Scientist: How does a nanobody grip a site made mostly of strands, where arginines and acidic side chains are interspersed with hydrophobic ones? Our target is a DUF1987 domain-containing protein from a Betaproteobacteria bacterium.

Target sequence: MKDLFIDATERTPAVRFRAESCELSLEGESYPEDVAAFYGDVIPVLESWSESDAVRIHVLVRLIYINSSSMKALYRIFDILDNGRELGKTVSIRWCYLVDDDVMQELGEDFKDRFPDLDLFLEVVE

Starting nanobody: QVQLQESGGGLVQAGGSLRLSCAASGNIFSYGLDGWYRQAPGKEREFVAAIFGPDHTDYADSVKGRFTISRDNAKNTVYLQMNSLKPEDTAVYYCASNFSEYWGQGTQVTVSS

Computed backbone of the complex, before any changes:
């Protein structure tokens, strides 16, 4: 596994993955011009984690906007995480949403319903 | 610049207790994943405990039930309460914050049998 650090832009989230500690964060907005190119750098890192001897991952999702094509990439990311959990790894996910952001709150609840075995914790933030 | 400083390490007999503190020079503990790691001589640094959200914690199996992580946001401080210490807990303990972006200098914990 290797580290991945992508700075945020107006259209893409900041992505941070620290291999030593197995910590992943996605923060900001996601509507890239080329979703496959952007998430094509992210997904292989998580596939490598899933195939490794790592026993845990801690994930932070703090998105304020996500378009439908990025949603598909996020579902793939969560599927990889759930496969890792099924193999016996500890997976903890914090889904942060702003107090007045009903859309992101409902989306977090949808992911929790779609992946009921993941330890997904929704947290309202200011 | 954010700085983390550990304190509270020392020499203790097996079965004893220590409380480690990690003070931050900035307000970084409110949103982050904050945690403790340790490194014994000749070994890689390993996960000990993390606080993940207001009431979510995770522990390495080797310390579960003996160690408790907590956070005091008013003091910008994260704590590790270590009970029932064993010689194998001997290590330099590091705190880390904001998804391990910031690391302290470490504090030595030595548990004698």
């Amino acid at each position: 596994m290797k580290d991945l650090f992508i700075d945020a832009t107006e259209r893409t989230p900041a992505v941070r993955f620290r291999a030593e500690s197995c910590e992943l964060s996605l923060e900001g907005e996601s509507y890239p011009e080329d979703v496959a190119a952007f998430y094509g750098d992210v997904i292989p890192v998580l596939e490598s984690w899933s195939e490794s001897d790592a026993v845990r991952i801690h994930v932070l999702v703090r998105l304020i906007y996500i378009n439908s094509s990025s949603m598909k990439a996020l579902y793939r990311i969560f599927d990889i995480l759930d496969n890792g959990r099924e193999l016996g790894k500890t997976v903890s996910i914090r889904w942060c949403y702003l107090v007045d952001d009903d859309v992101m709150q409902e989306l977090g609840e949808d992911f929790k319903d779609r992946f009921p075995d993941l330890d997904l914790f929704l947290e309202v933030v200011e | 610049q954010v700085q983390l400083q550990e304190s509270g390490g020392g020499l203790v007999q097996a079965g004893g207790s220590l409380r480690l503190s990690c003070a931050a020079s900035g307000n970084i503990f409110s949103y982050g994943l904050d945690g403790w790691y340790r490194q014994a001589p000749g070994k890689e640094r390993e996960f000990v405990a993390a606080i993940f959200g207001p009431d979510h914690t995770d522990y390495a199996d080797s310390v579960k039930g003996r160690f408790t992580i907590s956070r005091d946001n008013a003091k910008n401080t994260v704590y590790l309460q270590m009970n029932s210490l064993k010689p194998e807990d001997t290590a330099v303990y590091y705190c880390a914050s904001n998804f391990s972006e910031y690391w302290g200098q470490g504090t030595q914990v030595t548990v004698s049998s």

Colleague: It has to accommodate both charge and shape. All structures and binding effects here are computed, not measured. Numbering runs sequentially along each chain, with no antibody scheme. Substitutions are always in the nanobody, and each variant is compared with the baseline, the best design so far.

Scientist: Take S100R in CDR3. The serine hydrogen-bonds to target S21 and E23, and its backbone also bonds to E23.

Colleague: This is predicted to destabilize the complex severely, and no reliable binding mode emerges. Arginine might complement E23 in charge, but probably cannot fit where serine does.

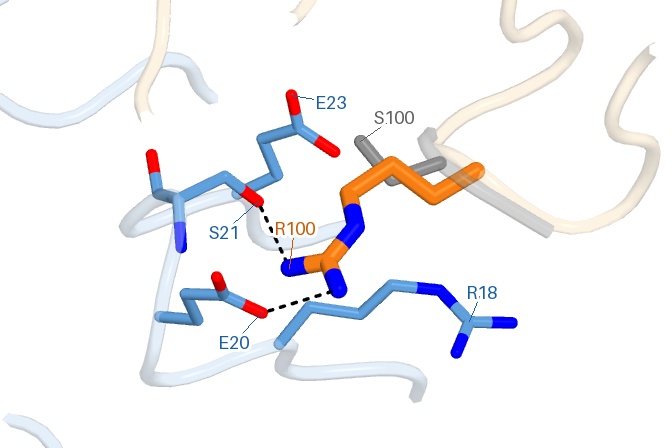
S100R near target R18, E20, S21 and E23, with the old side chain gray, the new one orange and target residues blue. Only one of the repeated predictions is pictured each time, with dashes for its possible hydrogen bonds; some don't hold up in repeat predictions, and the text doesn't count them.

Scientist: What about P54E/H56R in CDR2? The proline rests against target E123, the histidine against target F121.

Colleague: Predicted affinity is essentially unchanged. R56 keeps the F121 contact and forms a salt bridge with target D119. E54 makes a backbone hydrogen bond to E123 but brings like charges together, and nanobody F52 loses contact with target R94. Gains and losses may cancel.

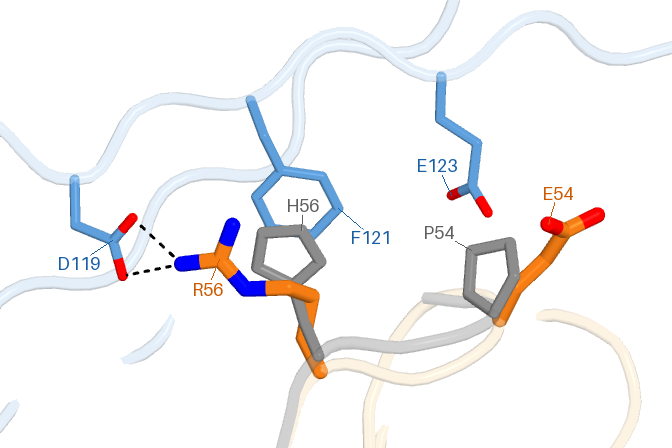
P54E/H56R beside target D119, F121 and E123.

Scientist: And F52A? That CDR2 ring lies against target H58, V59, S92, I93 and R94.

Colleague: The calculation strongly disfavors it and cannot place the nanobody with confidence. A methyl group presumably leaves too much of this patch uncovered.

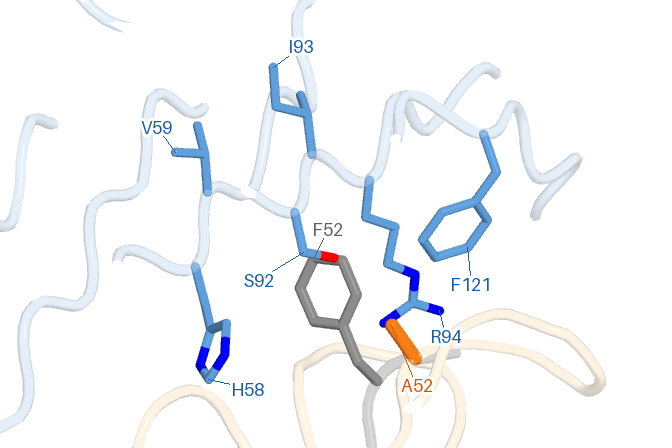
F52A with target H58, V59, S92, I93, R94 and F121.

Scientist: In CDR3, F99 contacts target E23, L24, S25 and L60, with a backbone hydrogen bond to R18. What does F99Y do?

Colleague: It is predicted to bind about as tightly. Tyrosine retains the R18 bond and contact with E23 and L60, though not L24 or S25. The hydroxyl seems to add nothing useful.

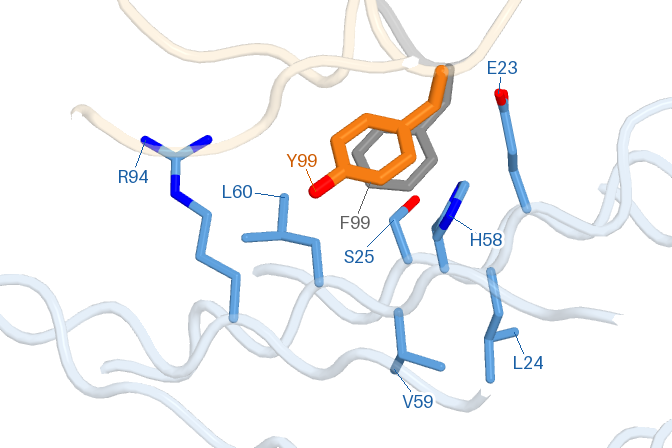
F99Y among target E23, L24, S25, H58, V59, L60 and R94.

Scientist: S30 in CDR1 only grazes target R94. How does S30E fare?

Colleague: The calculation is indifferent. Glutamate finds no lasting partner on the target, so its charge probably goes unused.

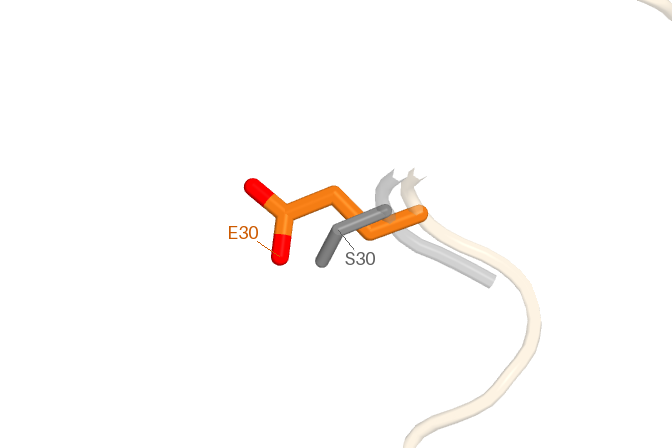
S30E, with no target residue close enough to draw.

Scientist: And S30Y, replacing that same glancing serine with a ring?

Colleague: Predicted affinity stays level. Tyrosine reaches target R62, but this apparently peripheral contact counts for little.

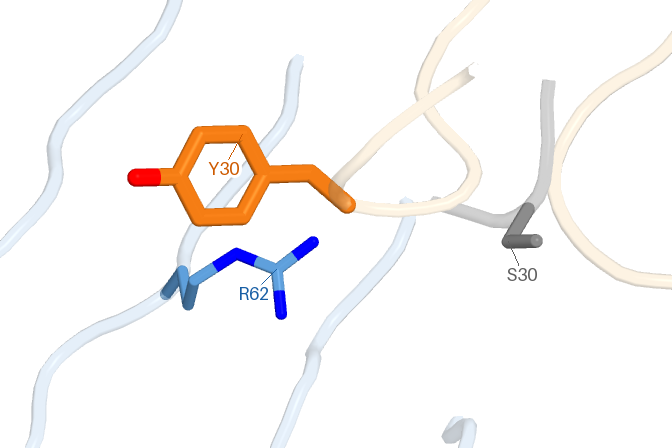
S30Y near target R62, with the old binder laid onto the new pose.

Scientist: What if S100W replaces the serine bonded to target S21 and E23?

Colleague: That is predicted to bind far more weakly, with no dependable pose. Arginine and tryptophan differ chemically but are both large, suggesting a tight space suited to a small hydrogen-bonding residue.

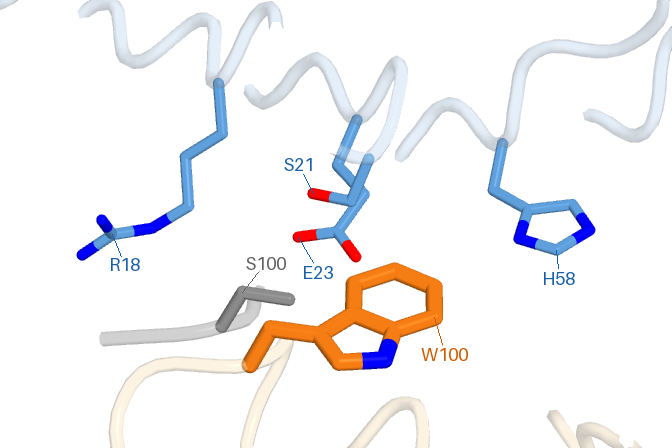
S100W near target R18, S21, E23 and H58.

Scientist: Y59 in CDR2 just brushes target R56. What happens with Y59F?

Colleague: Modelled stability hardly moves. The contact remains marginal, so the hydroxyl looks dispensable. Nanobody F52 also loses its contact with target R94.

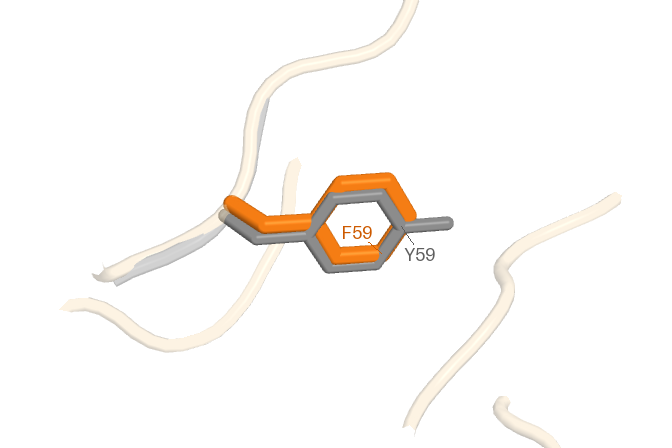
Y59F, with no target residue near enough to show.

Scientist: Consider Y31E in CDR1. The tyrosine leans on target R62 and V125 and makes a backbone hydrogen bond to R94.

Colleague: It is neither favored nor disfavored by the calculation. The ring's packing goes, as does the contact between nanobody F52 and R94, but E31 makes backbone hydrogen bonds to R62 and R94. These may compensate.

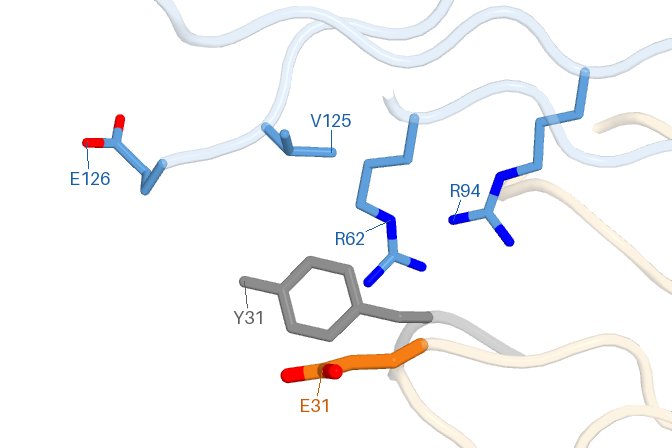
Y31E with target R62, R94, V125 and E126.

Scientist: What about F52L, replacing the ring that covers target H58, V59, S92, I93 and R94?

Colleague: This is predicted to stabilize the complex greatly, and it becomes the baseline. Leucine contacts target H58 and F121 and makes a backbone hydrogen bond to R94. It may fill space that alanine leaves empty while settling in more easily than a rigid ring.

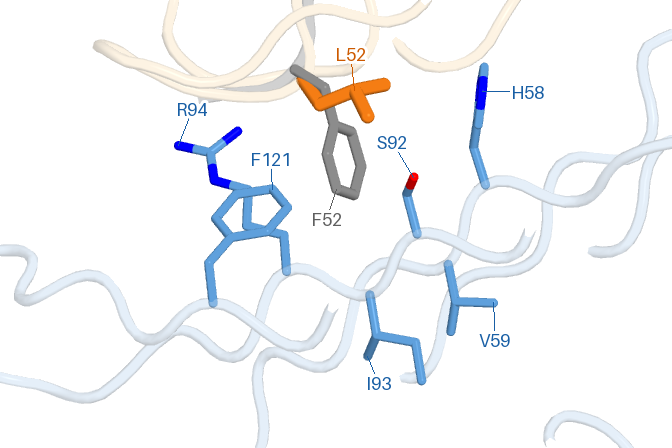
F52L amid target H58, V59, S92, I93, R94 and F121.

Scientist: From there, take L52I/F99G. Leucine has those contacts, while F99 now lies against target E23, L24 and S25 and bonds to R18.

Colleague: Predicted affinity is about the same, so the baseline stands. I52 contacts target H58, S92 and F121, while G99 merely skims target R16. The nanobody shifts: its G32 bonds to target R94, its Y37 bonds to the target S21 backbone, and its L33 meets target L60. Meanwhile, its S100 loses the bonds to E23, and its D58 the salt bridge to target R56. Repositioning may offset the missing ring, but the substitutions cannot be judged separately.

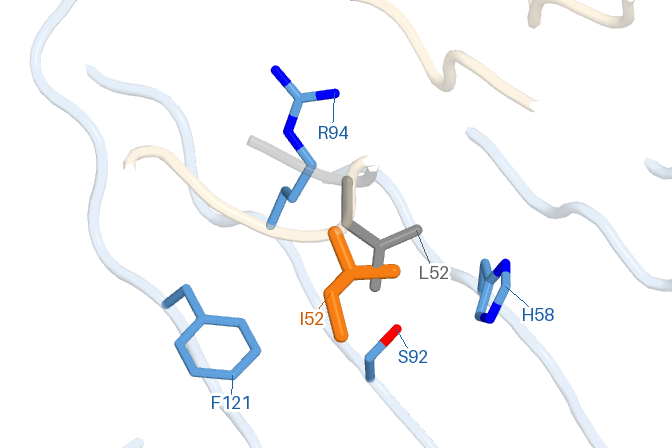
The L52I substitution beside target H58, S92, R94 and F121.

Scientist: And P54E alone, where proline rests on target E123?

Colleague: The variant is predicted to bind more tightly and is carried forward. E54 makes a backbone hydrogen bond to E123, plausibly because it has the amide hydrogen that proline lacks. The earlier neutral variant also carried H56R and still had F52, so either could explain the difference.

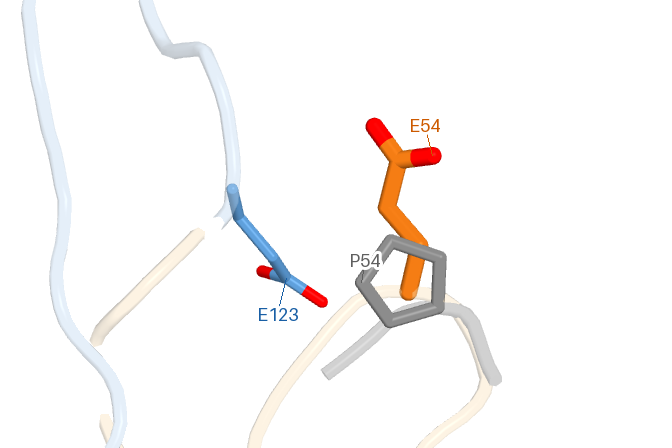
P54E next to target E123.

Scientist: How about L33G/N98D? L33 in CDR1 now sits against target H58, and N98 in CDR3 has only faint contact with target R16.

Colleague: Predicted affinity is higher, making this the baseline. D98 forms a salt bridge with R16, nanobody E101 gains one with target R18, and G33 scarcely reaches target E23. Charge pairing is a plausible cause, though removing leucine could also help, and neither substitution appears alone.

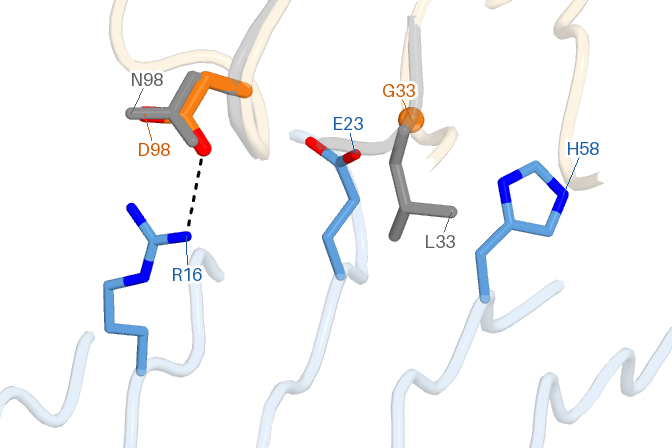
L33G/N98D with target R16, E23 and H58.

Scientist: In this setting L52 contacts target H58. What does restoring the ring with L52F do?

Colleague: Predicted affinity is much lower. Phenylalanine touches target H58, S92 and F121, but the E54 bond to target E123 and the E101 bridge to target R18 disappear. The ring may hold the nanobody slightly out of position, so wider contact need not mean a better fit.

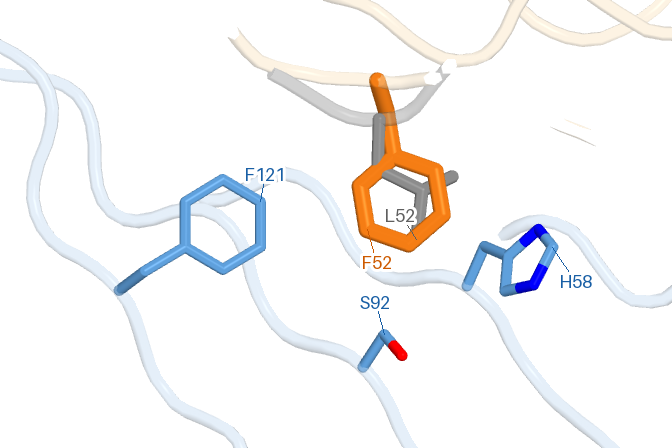
L52F against target H58, S92 and F121.

Scientist: And Y59W, where tyrosine sits at the fringe of target R56?

Colleague: It is disfavored by the calculation. Tryptophan is just as marginal to R56, so the contacts do not explain the loss.

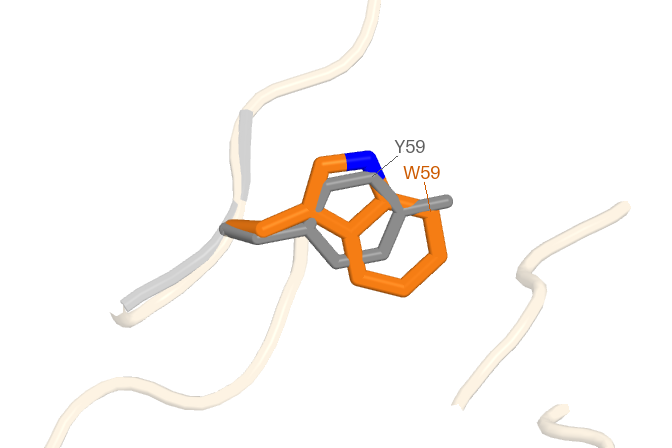
Y59W, with no target residue within drawing range.

Scientist: What about L52E, exchanging the leucine against target H58 for an acid?

Colleague: It is predicted to destabilize the complex sharply, leaving no trustworthy pose. Despite target R94 nearby, partly burying a carboxylate probably costs too much. The position seems to need a medium-sized hydrophobic side chain.

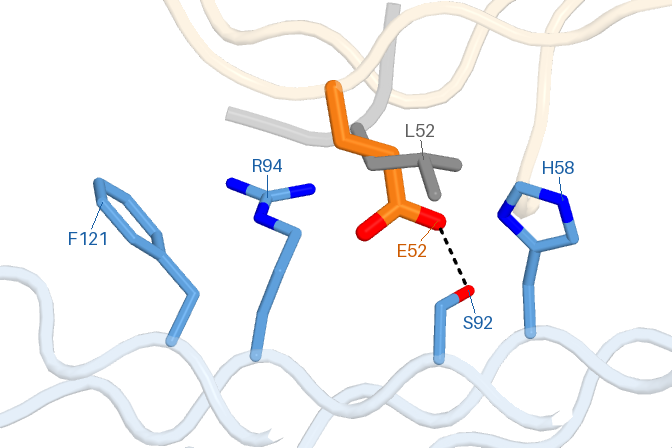
L52E near target H58, S92, R94 and F121.

Scientist: Which design comes out best overall?

Colleague: The one carrying L33G/F52L/P54E/N98D. It is predicted to bind far more tightly than the start, with a confidently modelled interface.

Final nanobody: QVQLQESGGGLVQAGGSLRLSCAASGNIFSYGGDGWYRQAPGKEREFVAAILGEDHTDYADSVKGRFTISRDNAKNTVYLQMNSLKPEDTAVYYCASDFSEYWGQGTQVTVSS

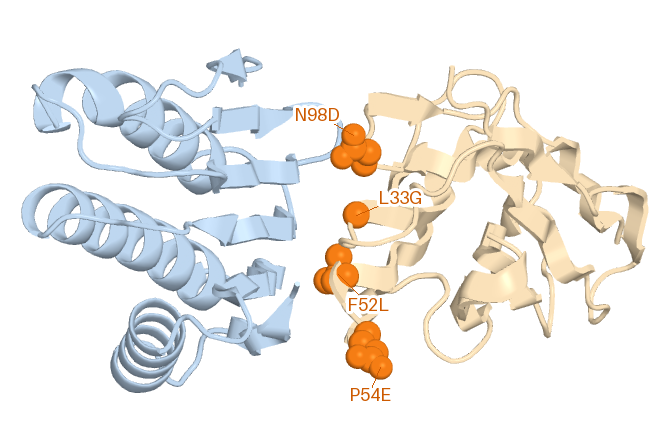
The whole final complex, with the target pale blue, the nanobody pale orange and side chains that differ from the start as orange spheres.

Scientist: So what does this target want from a binder?

Colleague: The predictions favor a medium aliphatic side chain, leucine, at nanobody position 52 against target H58, and a small polar serine at 100, bonded to target S21 and E23. They favor glutamate over proline at 54, probably for its backbone bond to target E123. Acidic residues at 98 and 101 pair with target R16 and R18, although the benefit of D98 is seen only together with G33.

The final model also sets nanobody F47 and D58 against target R56 and H58, R45 against target E20, and Y37 against target S21, but no variant probes those positions. Rings at 31 and 99 supply packing yet appear replaceable in some settings, and position 30 seems permissive. The calculations argue against bulk at 100, tryptophan at 59, and alanine, phenylalanine or glutamate at 52.